Side-chain replacements in a minibinder against a Tepidibacillus Rieske domain-containing protein

The target was a Rieske domain-containing protein from Tepidibacillus, possibly a single domain of it.

Target sequence: MNRAEFLSQMKKSLLEAAKEFVSPLIEEDVEKIDQLFDEMTGVKRHTLGHLHPKAFIGVKDLFLENRSISLYSNGEEMKALDKTCPICHTFIQWIPFEKKLICLACNKQYFIEKNEGQFVPKFYPLKEKDGKWFVLIEKM

Starting binder sequence: QSIIEELEKEIKRLYEKIKKMSNKKSSKFLNAVRALMAFASGDEKLYEVIEAFLKIIVKRLQKN

Co-folded model of the target and the binder:
Amino acid sequence: MNRAEFLSQMKKSLLEAAKEFVSPLIEEDVEKIDQLFDEMTGVKRHTLGHLHPKAFIGVKDLFLENRSISLYSNGEEMKALDKTCPICHTFIQWIPFEKKLICLACNKQYFIEKNEGQFVPKFYPLKEKDGKWFVLIEKM
Amino acid sequence: QSIIEELEKEIKRLYEKIKKMSNKKSSKFLNAVRALMAFASGDEKLYEVIEAFLKIIVKRLQKN
């Protein structure tokens, strides 16, 4: 069992056990505990400002935690992914009209709406709180 | 005295306070805390997070 798996299981176990003897933990407490455990796993929350699924259609590129990251939105769902090929670690390229990513070095492609292809990009979790969106990225 | 020793002392104090305030209803929780402390052994960041977590629990126990 690796470090991140242990800490995730421990968070769940601690929260479940605490509910047995503490009068109800409020949503604020649960969010603080989630944030503490993100810190334990080396994960940092980055605000996306006012970017949200309905704010745009297409791709917006970001540079966060020394990583090139793409936000993709189809107007209803938003996804965050690493702009490097998981196989050869070169930059992957968008073909927006086809809703796909290609790796020119490997000559492989991935279709984001179908979630199918010859590789799968690394996705980063997104969280929404009070209308604000965040991306979760492991610290270097 | 090191920062790690200070954190360990505070975590122990919070642990015992939870044990007393919960009248032994916290045994599963406290067993999990001990397992987490063993995993964290000597890691200042993990100890800081454990301390902060225990403070949240104590605060809620005090508010009934």

All structures were computed, and each effect on binding reflects a structure prediction model's assessment of the interface rather than a measurement.

The first design introduced Lys28Met/Val33Leu/Phe53Met into the starting binder, which served as the baseline. By the model, it was far less likely to bind and could not be placed reliably on the target. The binder's Phe53, on helix 3, had rested against target Leu14, Ile33 and Phe37, whereas Lys28 and Val33, on helix 2, had only grazed the surface. Losing the ring from this hydrophobic patch was a plausible cause, although the three replacements were not separated.

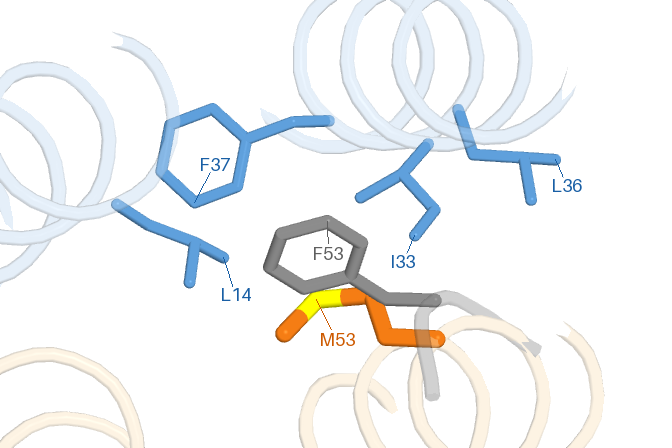
Phe53Met beside target Leu14, Ile33, Leu36 and Phe37, with the old side chain gray, the new one orange and target residues blue. Only one of the repeated predictions is pictured each time, with dashes for its possible hydrogen bonds; the text counts only contacts that most of the models share.

Phe29Tyr/Leu36Lys/Ile56Met also left the binder far less likely to bind in the prediction, with no dependable pose. In the baseline, binder Phe29 lay against target Leu14, Ala17, Ala18 and Phe21, binder Leu36 against target Met10, and binder Ile56 against target Asp29 and Lys32. Adding a hydroxyl and a charge at the two nonpolar sites may have been costly.

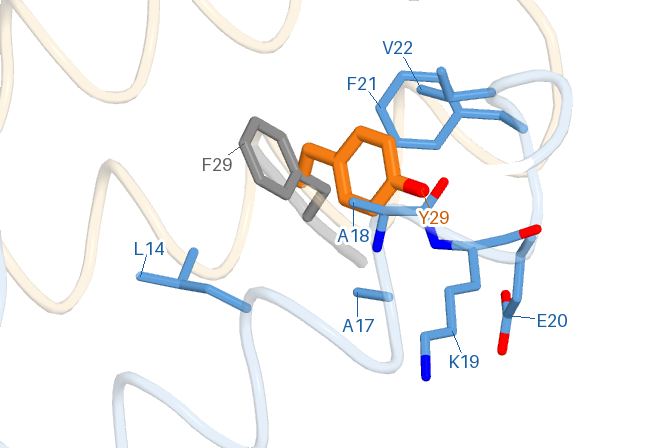
Phe29Tyr, overlaid on the earlier pose, near target Leu14, Ala17, Ala18 and Phe21.

With Ser22Met/Arg60Val, the model judged binding less likely and the placement uncertain. Binder Ser22, on helix 1, had touched target Phe21. Binder Arg60 had reached from helix 3 to target Val22 and Ile26 and formed a salt bridge with Asp29, an arrangement that a short, uncharged valine could not reproduce.

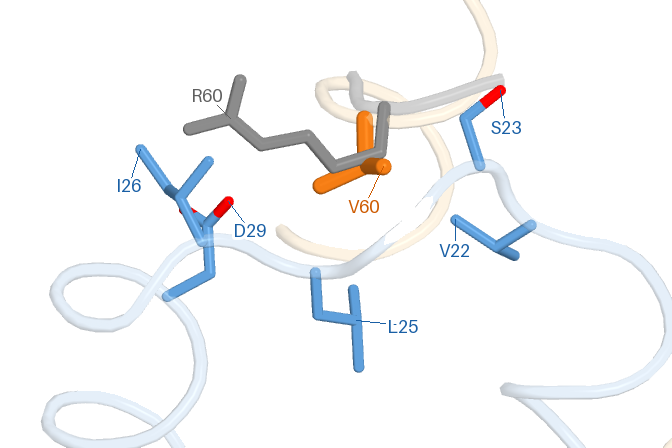
Arg60Val with target Val22, Ser23, Leu25, Ile26 and Asp29.

Phe29Met/Ala52Ile lowered the predicted likelihood of binding and gave no trustworthy pose. It removed the binder's ring from between target Leu14 and Phe21 and put a branched side chain where Ala52, on helix 3, had met target Leu36. Either change could have disturbed the fit.

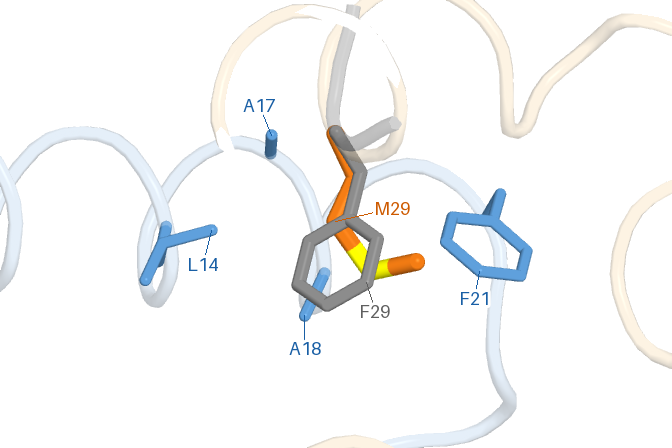
Phe29Met with target Leu14, Ala17, Ala18 and Phe21.

The Ser26Ala/Val33Ala design was far less likely to bind, according to the model, and its position was unresolved. On binder helix 2, Ser26 had contacted target Phe21 and Val33 had just brushed target Leu14. These modest contacts did not explain so large a loss.

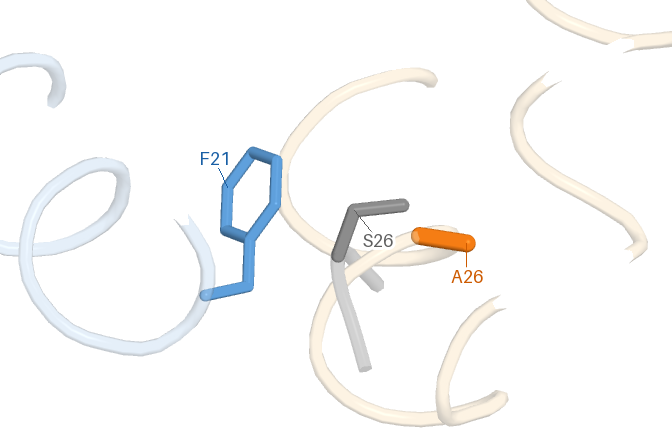
Ser26Ala, overlaid on the earlier pose, beside target Phe21.

Phe29Met alone made binding less likely by the model, again without a reliable pose. This replacement was therefore unfavorable even without Ala52Ile. Methionine is hydrophobic but flexible, so the surface formed by target Leu14, Ala17, Ala18 and Phe21 probably suited a broad, rigid ring better.

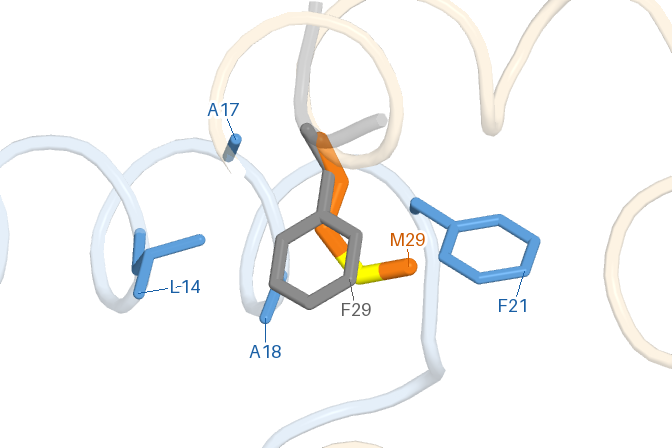
The single replacement Phe29Met among target Leu14, Ala17, Ala18 and Phe21.

For Ser22Phe/Ala32Ser/Phe39Arg, binding was predicted to be less likely, and the docking was uncertain. Binder Ser22 and Ala32 had touched target Phe21 and Leu14, respectively, while Phe39 on helix 2 had covered target Arg3, Phe6 and Leu7. An arginine there would bring positive charge toward Arg3 and give up aromatic packing, a possible contributor to the decline.

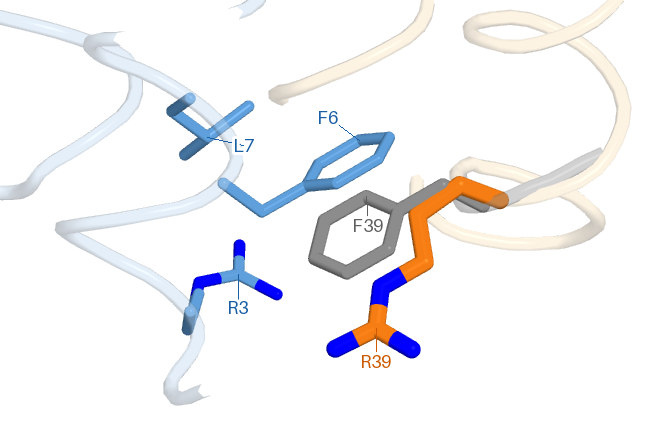
Phe39Arg, overlaid on the earlier pose, near target Arg3, Phe6 and Leu7.

Ser22Trp on its own was less likely to bind in the model's estimate and lacked a credible pose. All three larger residues tried at this binder position had appeared in poorer designs. Space beside target Phe21 may have been limited, though only tryptophan was tested alone.

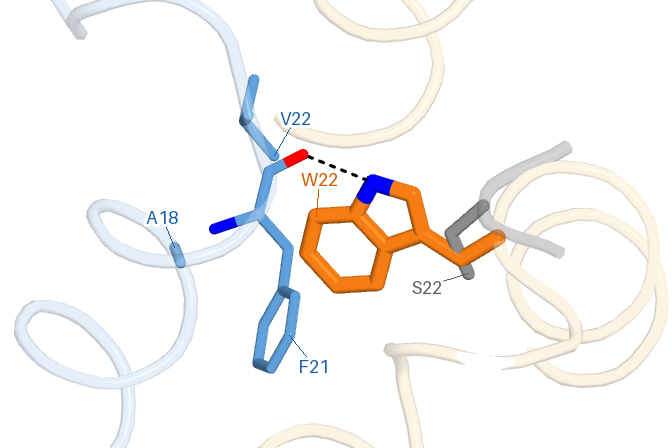
Ser22Trp with target Ala18, Phe21 and Val22.

The model rated Phe39Tyr/Ile56Phe/Ile57Thr less likely to bind and could not settle its placement. The design added a hydroxyl to the ring facing target Arg3, Phe6 and Leu7, enlarged the side chain facing target Asp29 and Lys32, and put a polar residue where binder Ile57 had met target Phe21. Their individual costs were unknown.

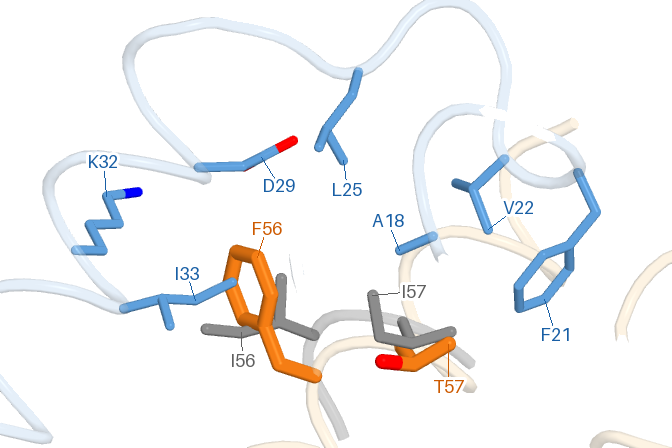
Ile56Phe/Ile57Thr near target Phe21, Asp29, Lys32 and neighboring residues.

Val49Leu was about as likely to bind as the baseline, by the model, and was not retained. On binder helix 3, leucine kept valine's contacts with target Leu36 and Met40 and also reached Phe37. Binder Lys45, Leu46 and Phe53 picked up contacts, while Phe39 lost target Leu7. The site evidently had room for a larger side chain, with no clear net benefit.

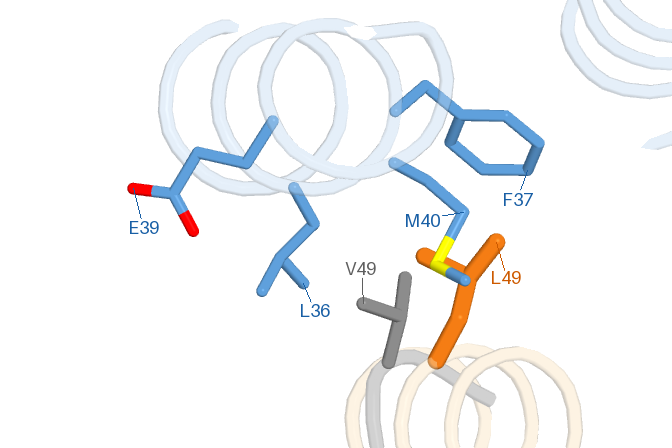
Val49Leu with target Leu36, Phe37, Glu39 and Met40.

Val49Tyr made the binder more likely to bind by the model and became the baseline. Tyrosine likewise added target Phe37 to Leu36 and Met40. Binder Phe53 exchanged target Phe37 for Leu15, and Arg60 lost its packing against target Asp29. The ring may have covered the hydrophobic patch more fully, but leucine had reached the same residues, so the contacts alone did not explain the gain.

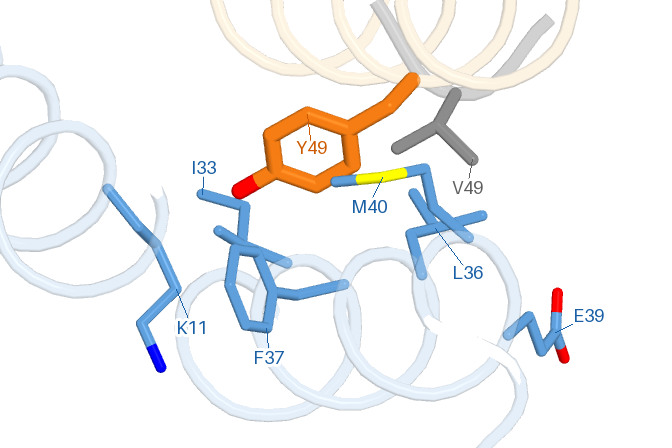
Val49Tyr with target Leu36, Phe37, Met40 and their neighbors.

Ala32Asp/Tyr49Ile/Asn64Gln raised the predicted likelihood of binding, and all three replacements were carried forward. Binder Asp32 kept alanine's contact with target Leu14, added Met10 and hydrogen-bonded to Ser13. Binder Ile49 met target Leu36, Glu39 and Met40, while Phe53 regained target Phe37. At the binder's C terminus, Asn64 had bonded to the backbone of target Ser23; the longer Gln64 kept that bond, added others to the Phe21 backbone and Ser23, and lay against Val22 and Ser23. The new hydrogen bonds may have outweighed the loss of salt bridges from binder Lys28 and Asp43 to target Glu20 and Arg3, but no replacement could be credited individually.

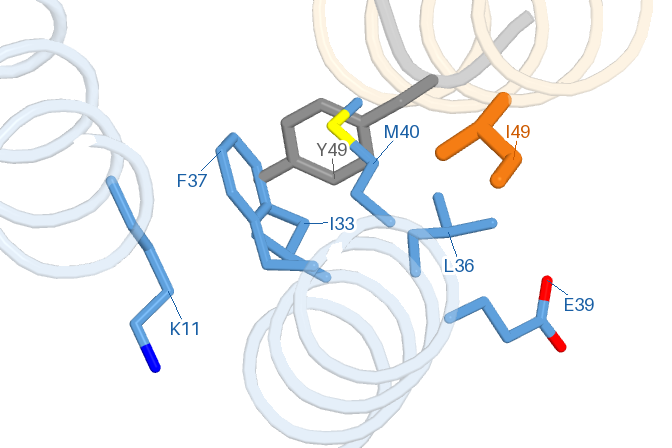
Tyr49Ile with target Leu36, Phe37, Glu39, Met40 and their neighbors.

Against this baseline, Ser26Glu/Leu46Met was far less likely to bind in the model's view. Binder Met46, on helix 3, preserved leucine's contact with target Met40, but Glu26 made no stable contact where serine had touched target Phe21. Binder Lys28 lost target Ala17 and Gln64 lost its bond to the Phe21 backbone, although Asp43 recovered its salt bridge. A larger, charged residue may have unsettled the region around Phe21.

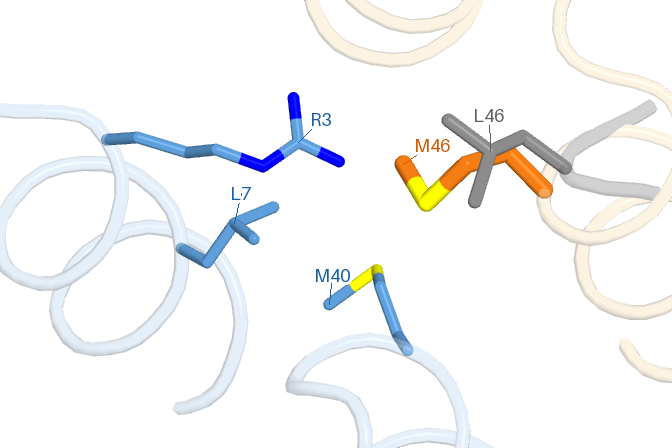
Leu46Met with target Arg3, Leu7 and Met40.

Lys25Leu/Ile50Val/Phe53Met made predicted binding far less likely. In a binder loop, Leu25 settled against target Phe21, which lysine had only skimmed, but binder Ile18 and Ser22 lost that residue. Val50, like isoleucine, stayed at the margin of target Met40. Binder Met53 kept target Phe37 and gained Leu36 but no longer reached Leu14 or Ile33. Both designs containing Phe53Met had fared very poorly, which suggested, without isolating it, a role for the ring in spanning this patch.

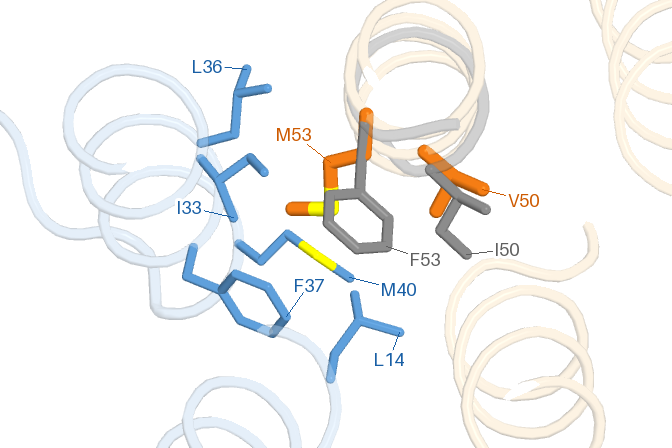
Phe53Met/Ile50Val with target Leu14, Ile33, Leu36, Phe37 and Met40.

Lys28Met/Leu46Asp was modelled as far less likely to bind, with no reliable placement. In the baseline, binder Lys28 hydrogen-bonded to target Ser13 and lay along Ala17, while Leu46 touched target Met40. The design thus removed a hydrogen-bond donor and introduced a charge beside a methionine, and this comparison could not distinguish their effects.

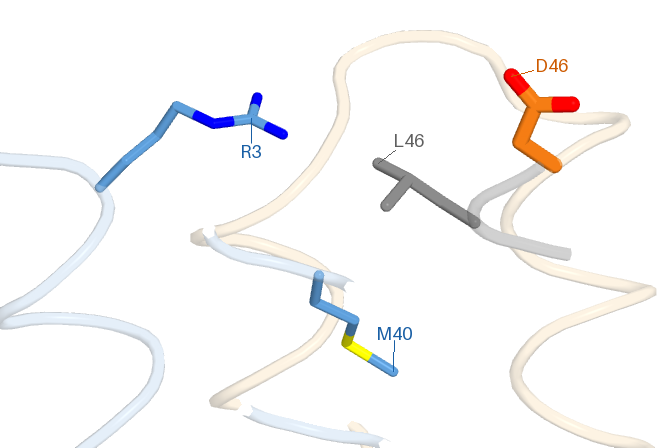
Leu46Asp, overlaid on the earlier pose, near target Arg3 and Met40.

With Lys25Asn/Asp32Val, binding was far less likely by the model. Binder Asn25 remained as peripheral to target Glu20 and Phe21 as lysine had been. Val32 touched target Met10, Ser13 and Leu14 but could not form aspartate's hydrogen bond to Ser13. Binder Leu36 and Phe53 also lost target Met40 and Phe37, respectively, while Ile57 gained Phe21. The missing bond may have mattered, as may valine's weak preference for helices.

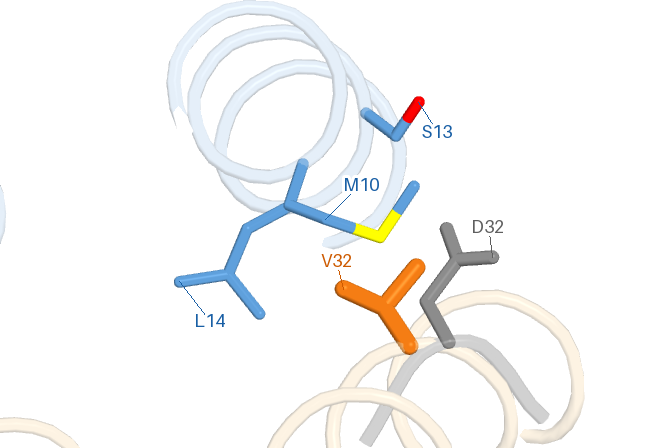
Asp32Val with target Met10, Ser13 and Leu14.

The model found Ser26Phe/Ala52Met/Arg60Phe far less likely to bind and gave it no dependable pose. Larger groups replaced the small binder residues facing target Phe21 and Leu36. Binder Arg60 had lain against target Leu25 and paired with Asp29, so this design, like the one containing Arg60Val, removed that salt bridge, a possible source of the loss.

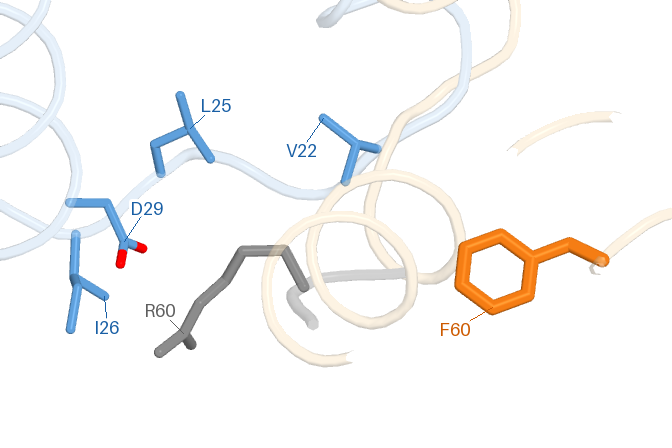
Arg60Phe, overlaid on the earlier pose, near target Val22, Leu25, Ile26 and Asp29.

Leu46Asp/Ala52Glu was more likely to bind, by the model, and became the baseline. Binder Asp46 kept the contact with target Met40 and added a salt bridge to Arg3, while Glu52 touched target Leu36 as alanine had. Binder Phe39 and Ile50 also closed onto Met40. The new charge pair was a plausible benefit, yet Leu46Asp had fared very poorly alongside Lys28Met. That contrast suggested that losing Lys28 was harmful, that Glu52 helped, or both.

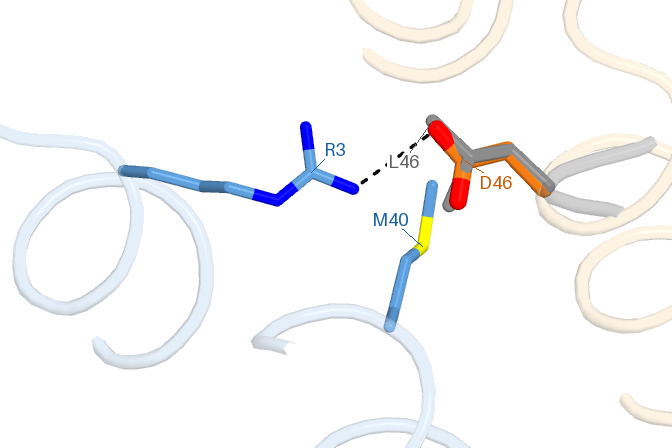
Leu46Asp with target Arg3 and Met40.

Lys25Arg/Lys45Glu was far less likely to bind in the prediction, and its pose was unreliable. Binder Lys25 had only brushed target Glu20 and Phe21, and Lys45, on helix 3, had sat near the like-charged target Lys139. Reversing that charge might have been expected to help, so the baseline contacts did not account for the result.

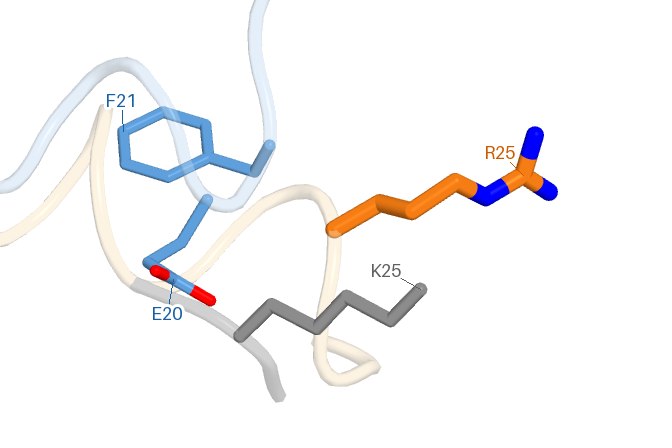
Lys25Arg, overlaid on the earlier pose, near target Glu20 and Phe21.

The best design overall carried Ala32Asp/Leu46Asp/Val49Ile/Ala52Glu/Asn64Gln relative to the start. By the model, it was far more likely to bind than the starting binder, and its interface was predicted with confidence.

Final binder sequence: QSIIEELEKEIKRLYEKIKKMSNKKSSKFLNDVRALMAFASGDEKDYEIIEEFLKIIVKRLQKQ

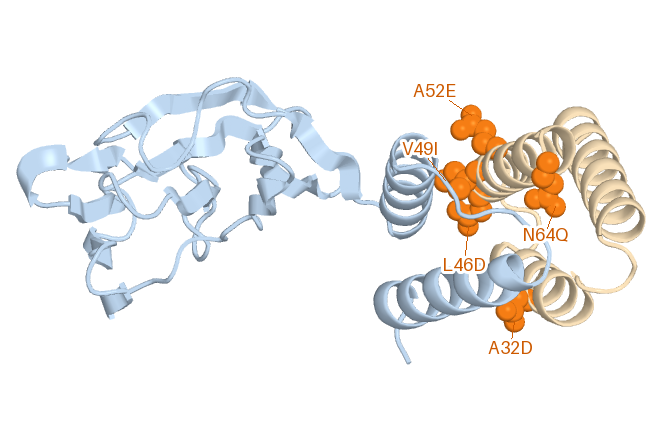
The final complex, with the target pale blue, the binder pale orange and side chains that differ from the start as orange spheres.

The predictions favored a hydrophobic center built on binder Phe29 against target Leu14 through Phe21, Phe53 against target Leu14, Ile33 and Phe37, Phe39 against target Arg3, Phe6 and Leu7, and Leu36 against target Met10. Of these, only Phe29 was tested alone. Binder position 49 accommodated several largely nonpolar side chains against target Leu36 and Met40. Around this center, the favored design placed matched polar groups: binder Lys28 and Asp32 at target Ser13, Asp46 at Arg3, Arg60 at Asp29, and Gln64 at the loop from Phe21 to Ser23. It also carried Glu52 beside target Leu36.

The predictions disfavored methionine at binder position 29 and tryptophan at position 22. With less certainty, because the replacements came in groups, they favored keeping Ser26 and Lys25 near target Phe21, and argued against removing the rings at binder positions 39 and 53 or substituting nonpolar residues for Lys28, Asp32 or Arg60.